The target is a phospholipase C/D domain-containing protein from Clostridium.

Target sequence: MLMNTHILIAQNILRDVDVDFKISDKNFIYGNVKPDMVSKYKLKKHYLDESFDMIVNKIKKLASLSMYDFKKKFSVSRFSQELGVICHFICDFFCIPHSERWEFKHSMNKHVKYEKELASFAKTYTPSQDDFKIWGNMSVKFFLEEAHKLYRKRESYENDMQYAYFACRSIVKYISDCIARNTKAVYSEAIA

Starting minibinder sequence: MSREEKIEDLRRELERLFREIDASGGGASDELFKEAMKVAMELLDEIIELADDDDDRRRRRRRR

This is the structural model for those sequences.
């Protein structure tokens, strides 16, 4: 996805996610933009099969935090940036040029054209907040794999936007819920 | 200034701004984030225009 599409999805997530901790809006948006610009990460690291384990591990690391970690070792600003990076890669996993490995099948100009048209579509599209019935007792890895299987059943700009938004929102909520449980566990230990 | 030179200047400026944001430990000012996003959007516009220019050149070469 182009940078402006990542920003639009990030803004929708910030508007729609109801979480118990604060997210820094500007740091989250920065995290969604940074991977395209900083690391000379061309298309190679934005594909599901090349970056998937890295992203699953980043999700697990953030989900292991408690609110007490934000006071001492891990700022809300840094957390918001890392959460933005996670969302950036998830969005790229749910985009046809990245899902279909267009660098081996098509020209770079066809890739850029698709993402430019997706960005134009995104300006007028509001993702549905309806939950898909995948998430439950699934692991993060299994959730993302199953969501991607369903995503691959259709090809459209709407499908890219909706699944990218759904997967990001679900992962952000998952991390929030884990942090809330971890915080409660630490508090209970401290007063026992 | 050529498009390629402008792209390179914007890329260097953006890397400088991102280093400054990263050096702040997440405490960067709103003005710094605004400037970084403005430069990033300008860079994106120039890259898209470069891709369109290259397409036109390739089509003309094929016709010869």
């Amino acid at each position: 996805m182009l940078m402006n599409t990542h920003i639009l999805i990030a803004q929708n997530i910030l508007r729609d996610v109801d979480v118990d901790f604060k997210i820094s809006d500007k740091n989250f948006i920065y995290g969604n933009v940074k991977p395209d610009m900083v690391s000379k990460y061309k298309l190679k690291k934005h594909y599901l099969d090349e970056s998937f384990d890295m992203i699953v591990n980043k999700i697990k690391k953030l989900a292991s935090l408690s609110m007490y970690d934000f006071k001492k070792k891990f700022s809300v600003s840094r957390f918001s940036q890392e959460l933005g990076v996670i969302c950036h890669f998830i969005c790229d996993f749910f985009c046809i040029p990245h899902s279909e490995r267009w660098e081996f099948k098509h020209s770079m100009n066809k890739h850029v054209k698709y993402e430019k048209e997706l960005a134009s579509f995104a300006k007028t599209y509001t993702p549905s907040q309806d939950d898909f019935k995948i998430w439950g007792n699934m692991s993060v890895k299994f959730f993302l794999e199953e969501a991607h299987k369903l995503y691959r059943k259709r090809e459209s700009y709407e499908n890219d936007m909706q699944y990218a938004y759904f997967a990001c929102r679900s992962i952000v909520k998952y991390i929030s819920d884990c942090i809330a449980r971890n915080t409660k566990a630490v508090y209970s230990e401290a007063i026992a | 200034m050529s498009r390629e030179e402008k792209i390179e200047d914007l890329r260097r400026e953006l890397e400088r701004l991102f280093r400054e944001i990263d050096a702040s430990g997440g405490g960067a000012s709103d003005e710094l984030f605004k400037e970084a996003m403005k430069v990033a959007m300008e860079l994106l516009d120039e890259i898209i225009e470069l891709a369109d220019d290259d397409d036109d050149r390739r089509r003309r070469r094929r016709r010869r």

All structures and binding effects described here are computed predictions, and none has been measured.

Problem: The starting binder has no reliably modelled position on the target. What follows from giving it tryptophan in place of Phe33, glycine in place of Ala40 and glutamate in place of Asp52?

Solution: Predicted binding is about unchanged, so the starting design remains the parent sequence. Trp33 lies against target Lys26, Asn27 and Tyr30, Gly40 grazes target Met3, and Glu52 forms a salt bridge with target Lys116, yet these contacts bring no clear gain.

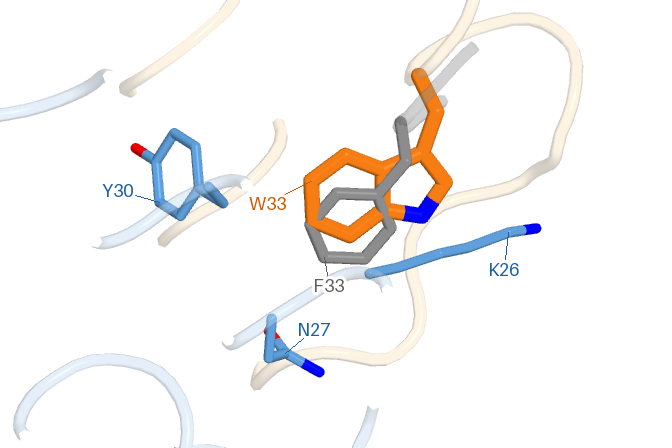
Tryptophan in place of Phe33 beside target Lys26, Asn27 and Tyr30, with old side chains gray, new ones orange and target residues blue throughout the close-ups. Only one of the repeated predictions is pictured each time, with dashes for its possible hydrogen bonds; some don't hold up in repeat predictions, and the text doesn't count them.

Problem: Again with no known contacts to lose, how does the binder fare with tyrosine in place of Phe18, glycine in place of Ala28 and asparagine in place of Asp52?

Solution: It is predicted to bind more weakly, and the parent stays. Its placement remains uncertain, so contacts offer no explanation.

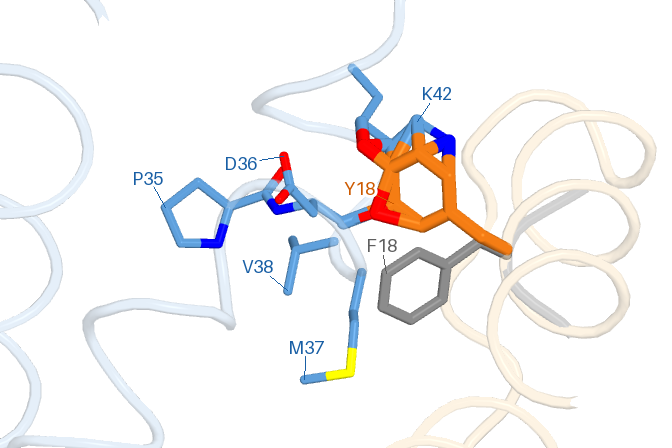
Tyrosine in place of Phe18 near target Asp36, Met37 and Val38, with the old binder overlaid on the new pose.

Problem: What about isoleucine in place of Asp22 and serine in place of Phe33, neither of which has established contacts?

Solution: The pair is expected to reduce affinity and is dropped. No dependable interface emerges to show why.

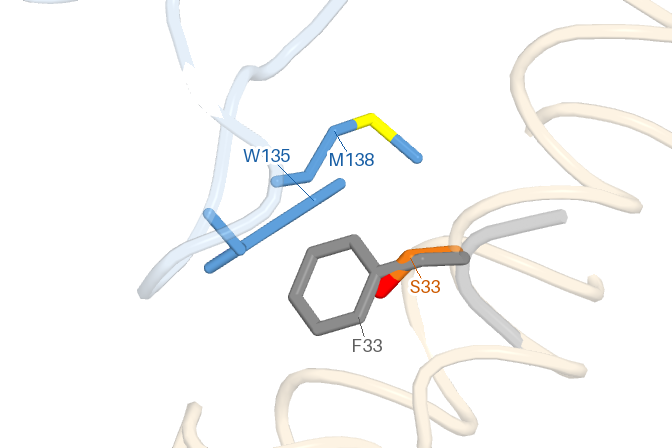
Serine in place of Phe33 near target Trp135 and Met138, with the old binder overlaid on the new pose.

Problem: The still unplaced parent receives methionine in place of both Ile21 and Phe33, asparagine in place of Asp55 and aspartate in place of Arg58. What is the effect?

Solution: The combination is computed to be unfavorable and is not kept. Where it would sit is again unclear.

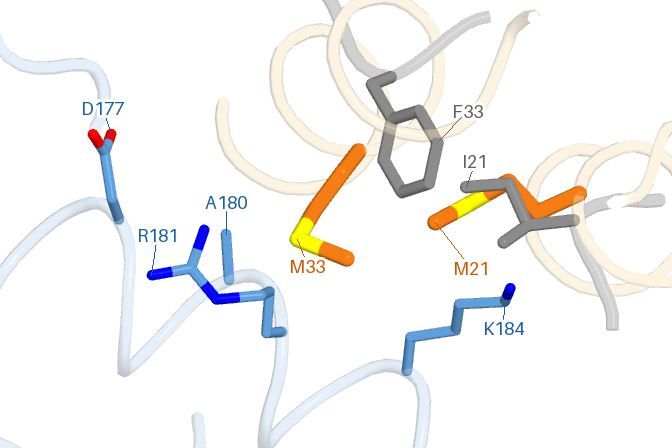
Methionine in place of Phe33 and Ile21 near target Asp177, Ala180, Arg181 and Lys184, with the old binder overlaid on the new pose.

Problem: In the first helix, where contacts are likewise unknown, what do methionine in place of Leu14 and leucine in place of Asp22 do?

Solution: They are predicted to weaken binding, leaving the parent as it is. The model gives no trustworthy arrangement to interpret.

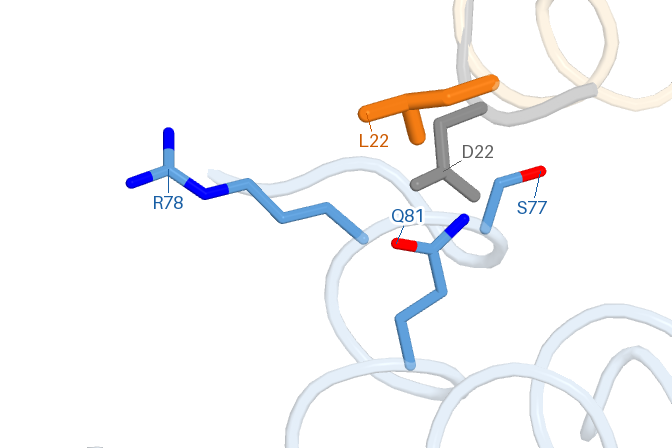
Leucine in place of Asp22 near target Ser77, Arg78 and Gln81, with the old binder overlaid on the new pose.

Problem: How does the same unplaced parent respond to methionine in place of Phe18, glutamine in place of Leu44 and leucine in place of Ala51?

Solution: This variant is predicted to bind far more tightly and becomes the parent sequence. Met18 rests against target Lys34 and Met37, and Leu51 against target Met108. Gln44 touches target Leu2 and Met3 and hydrogen-bonds to Asn4 and the Met3 backbone. A polar anchor between hydrophobic contacts plausibly fixes the orientation, though no substitution can be credited alone.

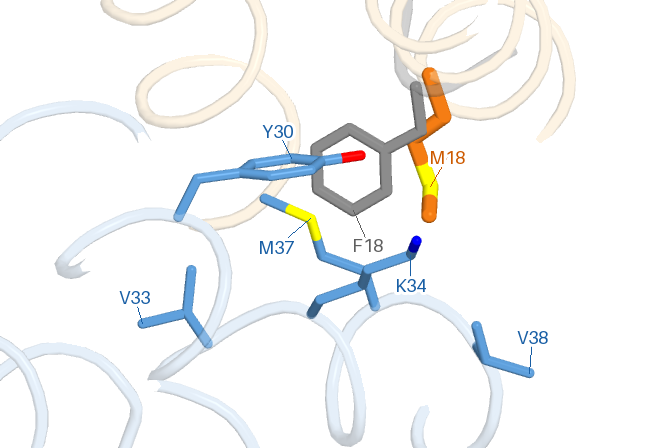
Methionine in place of Phe18 beside target Tyr30, Lys34 and Met37.

Problem: Binder Ile47 leans on target Tyr41, while Asp53 has no lasting contact. What happens with glutamate in place of each?

Solution: The changes are expected to enhance affinity and are carried forward. Neither glutamate holds a steady contact, so the interface does not explain the gain.

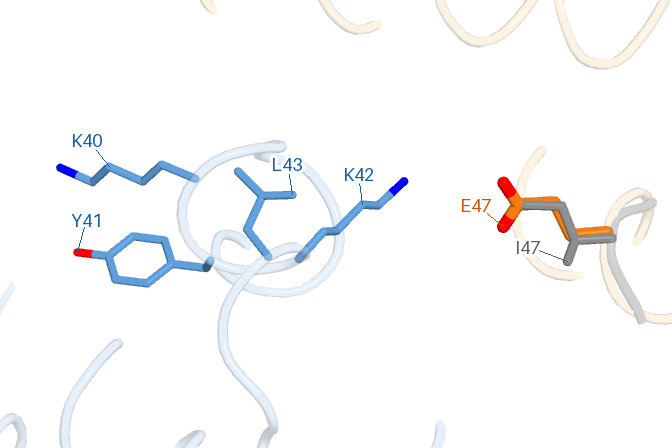
Glutamate in place of Ile47 near target Lys40, Tyr41 and Lys42.

Problem: The backbone of binder Ala28 hydrogen-bonds to target Lys26. Gln44 holds target Leu2 and Met3, Asp55 hydrogen-bonds to target Asn109, and Arg59 is free. What comes of tryptophan in place of both Ala28 and Gln44, lysine in place of Asp55 and threonine in place of Arg59?

Solution: Binding is predicted to weaken, so the parent stays. The binder shifts, and Trp28 gains contacts with target Asn27 and Tyr30. However, Trp44 lies against target Leu2 and Leu43 without the Met3 hydrogen bond, and Lys55 lets go of Asn109. These polar losses may outweigh the added bulk.

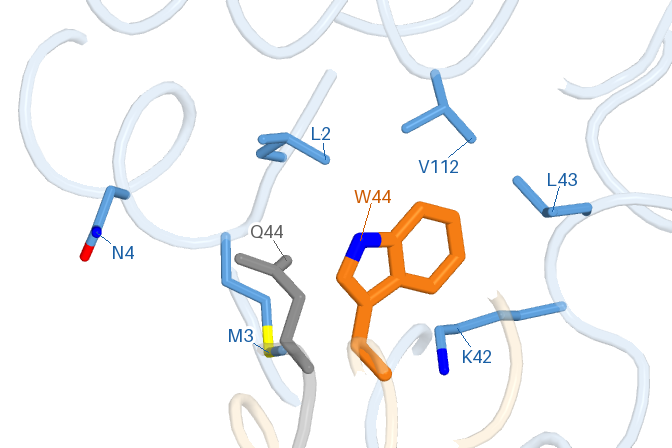
Tryptophan in place of Gln44 near target Leu2, Met3, Asn4 and Leu43.

Problem: Binder Asp22 brushes target Lys34, Phe33 covers target Lys26 and Tyr30, and binder Met37 reaches target Ile7 and Val33. What results from glutamine in place of both Asp22 and Phe33, with valine in place of Met37?

Solution: The variant is predicted to bind much more weakly and is discarded. Gln22 makes no stable contact. Gln33 hydrogen-bonds to target Asn27 and keeps Tyr30 but leaves Lys26, while Val37 touches target Tyr30 and Val33 without reaching Ile7. Less hydrophobic coverage here is a likely cost.

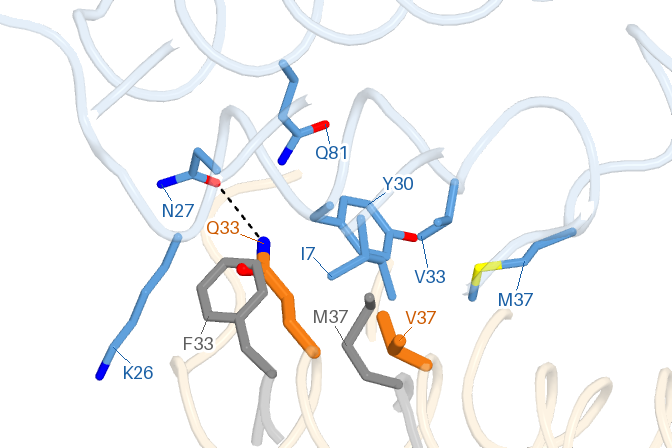
Valine in place of Met37 and glutamine in place of Phe33 near target Ile7, Lys26, Tyr30 and Val33.

Problem: Binder Met18 contacts target Lys34 and Met37, Met41 contacts target Met3 and Asn4, Leu51 contacts target Met108 and Val112, and Asp56 is free. How do phenylalanine in place of Met18, threonine in place of Met41, histidine in place of Leu51 and arginine in place of Asp56 fare?

Solution: Together they are computed to be unfavorable, and the parent is retained. Phe18 adds target Tyr30 and Val38, Thr41 keeps only Met3, and Arg56 remains free. His51 keeps the leucine's partners, but its polar ring may suit that greasy patch poorly.

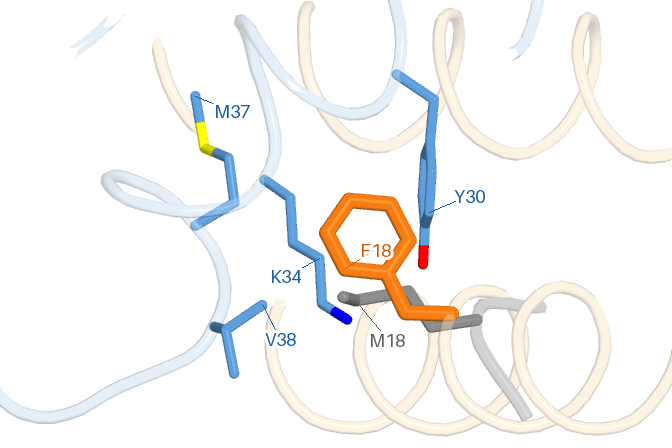
Phenylalanine in place of Met18 beside target Tyr30, Lys34, Met37 and Val38.

Problem: Binder Ala28 and Asp30 engage target Lys26, by backbone hydrogen bond and salt bridge respectively, and binder Met37 meets target Ile7 and Val33. What follows from tyrosine in place of Ala28, tryptophan in place of Asp30 and glutamate in place of Met37?

Solution: A large reduction in affinity is expected, and the variant is set aside. Tyr28 adds hydrogen bonds to target Lys26 and Asn27, but Trp30 merely rests on Lys26, and Glu37 keeps only Ile7. Losing the salt bridge while placing charge against a hydrophobic surface probably costs more than the loop gains.

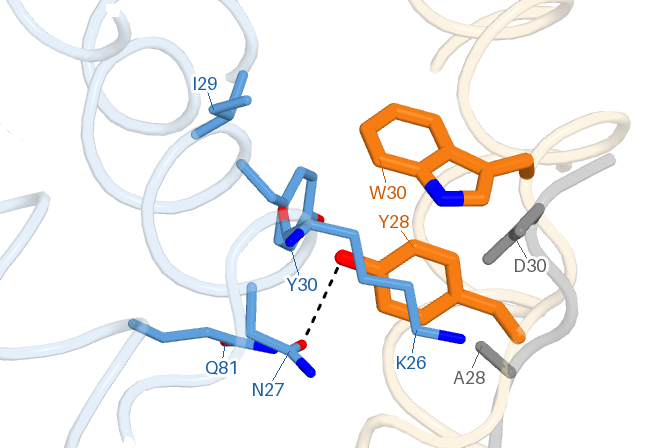
Tyrosine in place of Ala28 and tryptophan in place of Asp30 near target Lys26, Asn27 and Tyr30.

Problem: Binder Met18 still touches target Lys34 and Met37, Met41 target Met3 and Asn4, and Leu51 target Met108 and Val112, while Leu43 is unengaged. What about phenylalanine in place of both Met18 and Leu51, valine in place of Met41 and tyrosine in place of Leu43?

Solution: This set is predicted to strengthen binding and forms the new parent sequence. Phe18 adds packing and a backbone hydrogen bond with target Tyr30. Val41 keeps Asn4, Tyr43 reaches target Met37, and Phe51 extends to target Asn109. Binder Asp22 also engages target Tyr30 and Lys34. Since the Phe18 and Asp22 gains appeared in the unfavorable His51 variant too, the difference may lie in the accompanying substitutions.

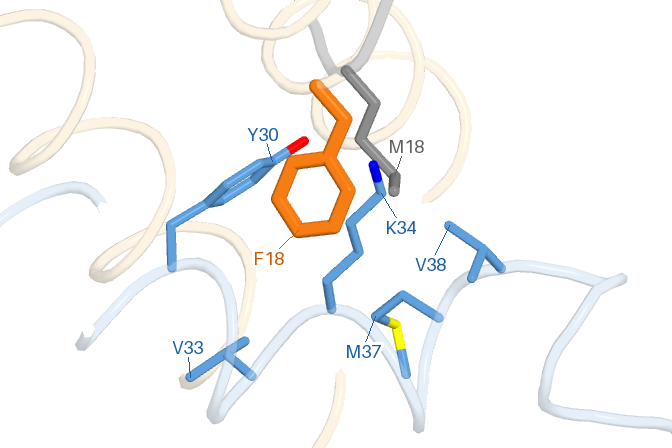
Phenylalanine in place of Met18 near target Tyr30, Val33, Lys34 and Met37.

Problem: Binder Leu14 contacts target Met37, Asp30 pairs with target Lys26, Ala40 skims target Met3 and Val33, and Ile48 meets target Leu2 and Lys116. What do isoleucine in place of Leu14, glutamate in place of Asp30 and phenylalanine in place of both Ala40 and Ile48 do?

Solution: Predicted binding is far weaker, so the parent stands. The binder can no longer be placed reliably, perhaps because the new rings crowd the interface.

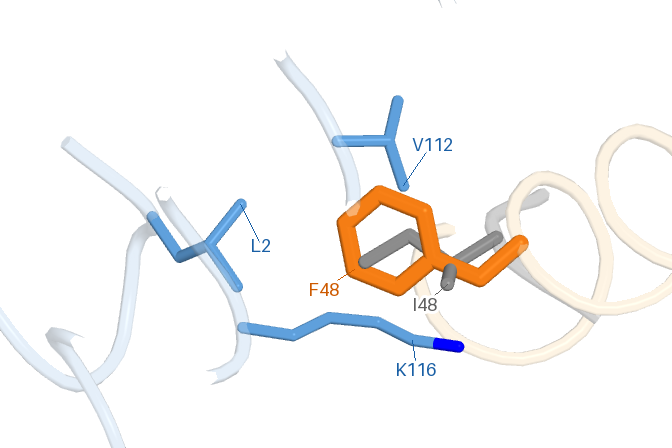
Phenylalanine in place of Ile48 near target Leu2, Val112 and Lys116.

Problem: Binder Gly25 and Ser29 lightly touch target Ser77 and Lys26 respectively, while Val41 meets target Asn4 and Asp55 meets target Asn109. What is the effect of arginine in place of Gly25, tyrosine in place of Ser29, aspartate in place of Val41 and isoleucine in place of Asp55?

Solution: The variant is computed to be strongly unfavorable and is not adopted. Its position becomes uncertain. Loop strain or a buried charge at 41 could be responsible.

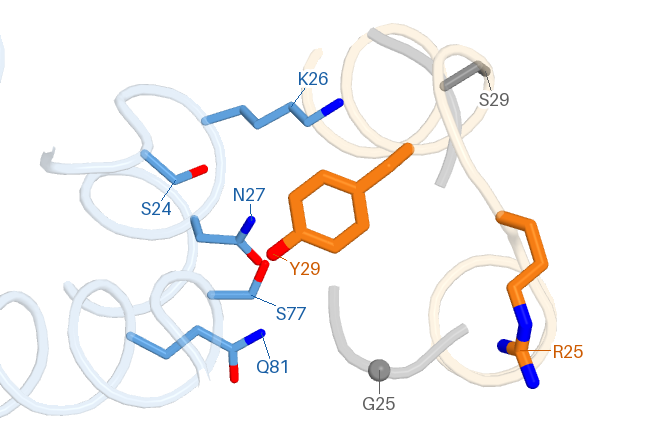
Tyrosine in place of Ser29 and arginine in place of Gly25 near target Lys26, Asn27 and Ser77, with the variant overlaid on the parent's pose.

Problem: Binder Phe18 spans target Tyr30, Lys34 and Met37, Ile21 touches target Tyr30, and Phe51 spans target Met108, Asn109 and Val112. How do leucine in place of Phe18, tyrosine in place of Ile21 and valine in place of Phe51 compare?

Solution: They are expected to reduce affinity, and the parent is kept. Tyr21 gains a hydrogen bond to target Asn27, but Leu18 loses Lys34 and the bond to Tyr30, and Val51 loses Met108. The smaller side chains seem to cover too little.

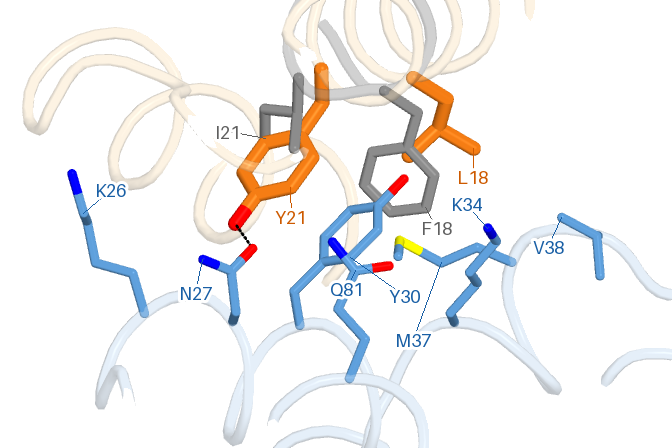
Leucine in place of Phe18 and tyrosine in place of Ile21 near target Asn27, Tyr30, Lys34 and Met37.

Problem: Binder Phe18 and Phe33 both contact target Tyr30, Gln44 hydrogen-bonds to the target's Met3 backbone, and Phe51 covers target Met108 and Val112. What happens with glutamine in place of Phe18 and leucine in place of each of Phe33, Gln44 and Phe51?

Solution: The variant is predicted to bind far more weakly and is dropped. No reliable placement remains, plausibly because the aromatic contacts and polar anchor disappear together.

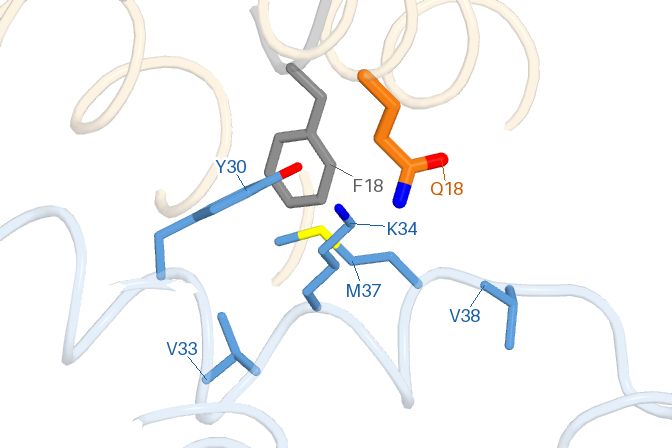
Glutamine in place of Phe18 near target Tyr30, Lys34 and Met37.

The best design overall is the variant that introduced Tyr43 and Phe51. It has a confidently modelled interface and is predicted to bind far more tightly than the start.

Final sequence: MSREEKIEDLRRELERLFREIDASGGGASDELFKEAMKVAVEYQDEEIELFDEDDDRRRRRRRR

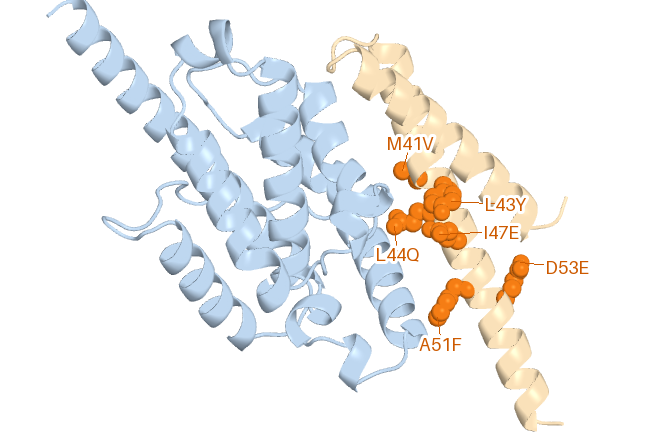
The whole final complex, with the target pale blue, the binder pale orange and side chains that differ from the start as orange spheres.

Although substitutions were only tried in groups, the predictions favor broad hydrophobic coverage of the target's Lys26 to Met37 stretch. The binder supplies it through aromatic Phe18, Phe33 and Tyr43 and aliphatic Leu14, Ile21 and Met37. Farther along, they favor a large nonpolar side chain at binder position 51 against target Met108 and Val112, and isoleucine at 48 against target Leu2 and Lys116.

The favored polar contacts are a glutamine at binder position 44 bonding to the target's Met3 backbone, and aspartates at 22, 30 and 52 pairing with target Lys34, Lys26 and Lys116 respectively. The predictions argue against combinations that remove Gln44, put charge at binder positions 37 or 41, shrink the aromatic side chains, or add bulk at 40, 48 or in the loop between the helices.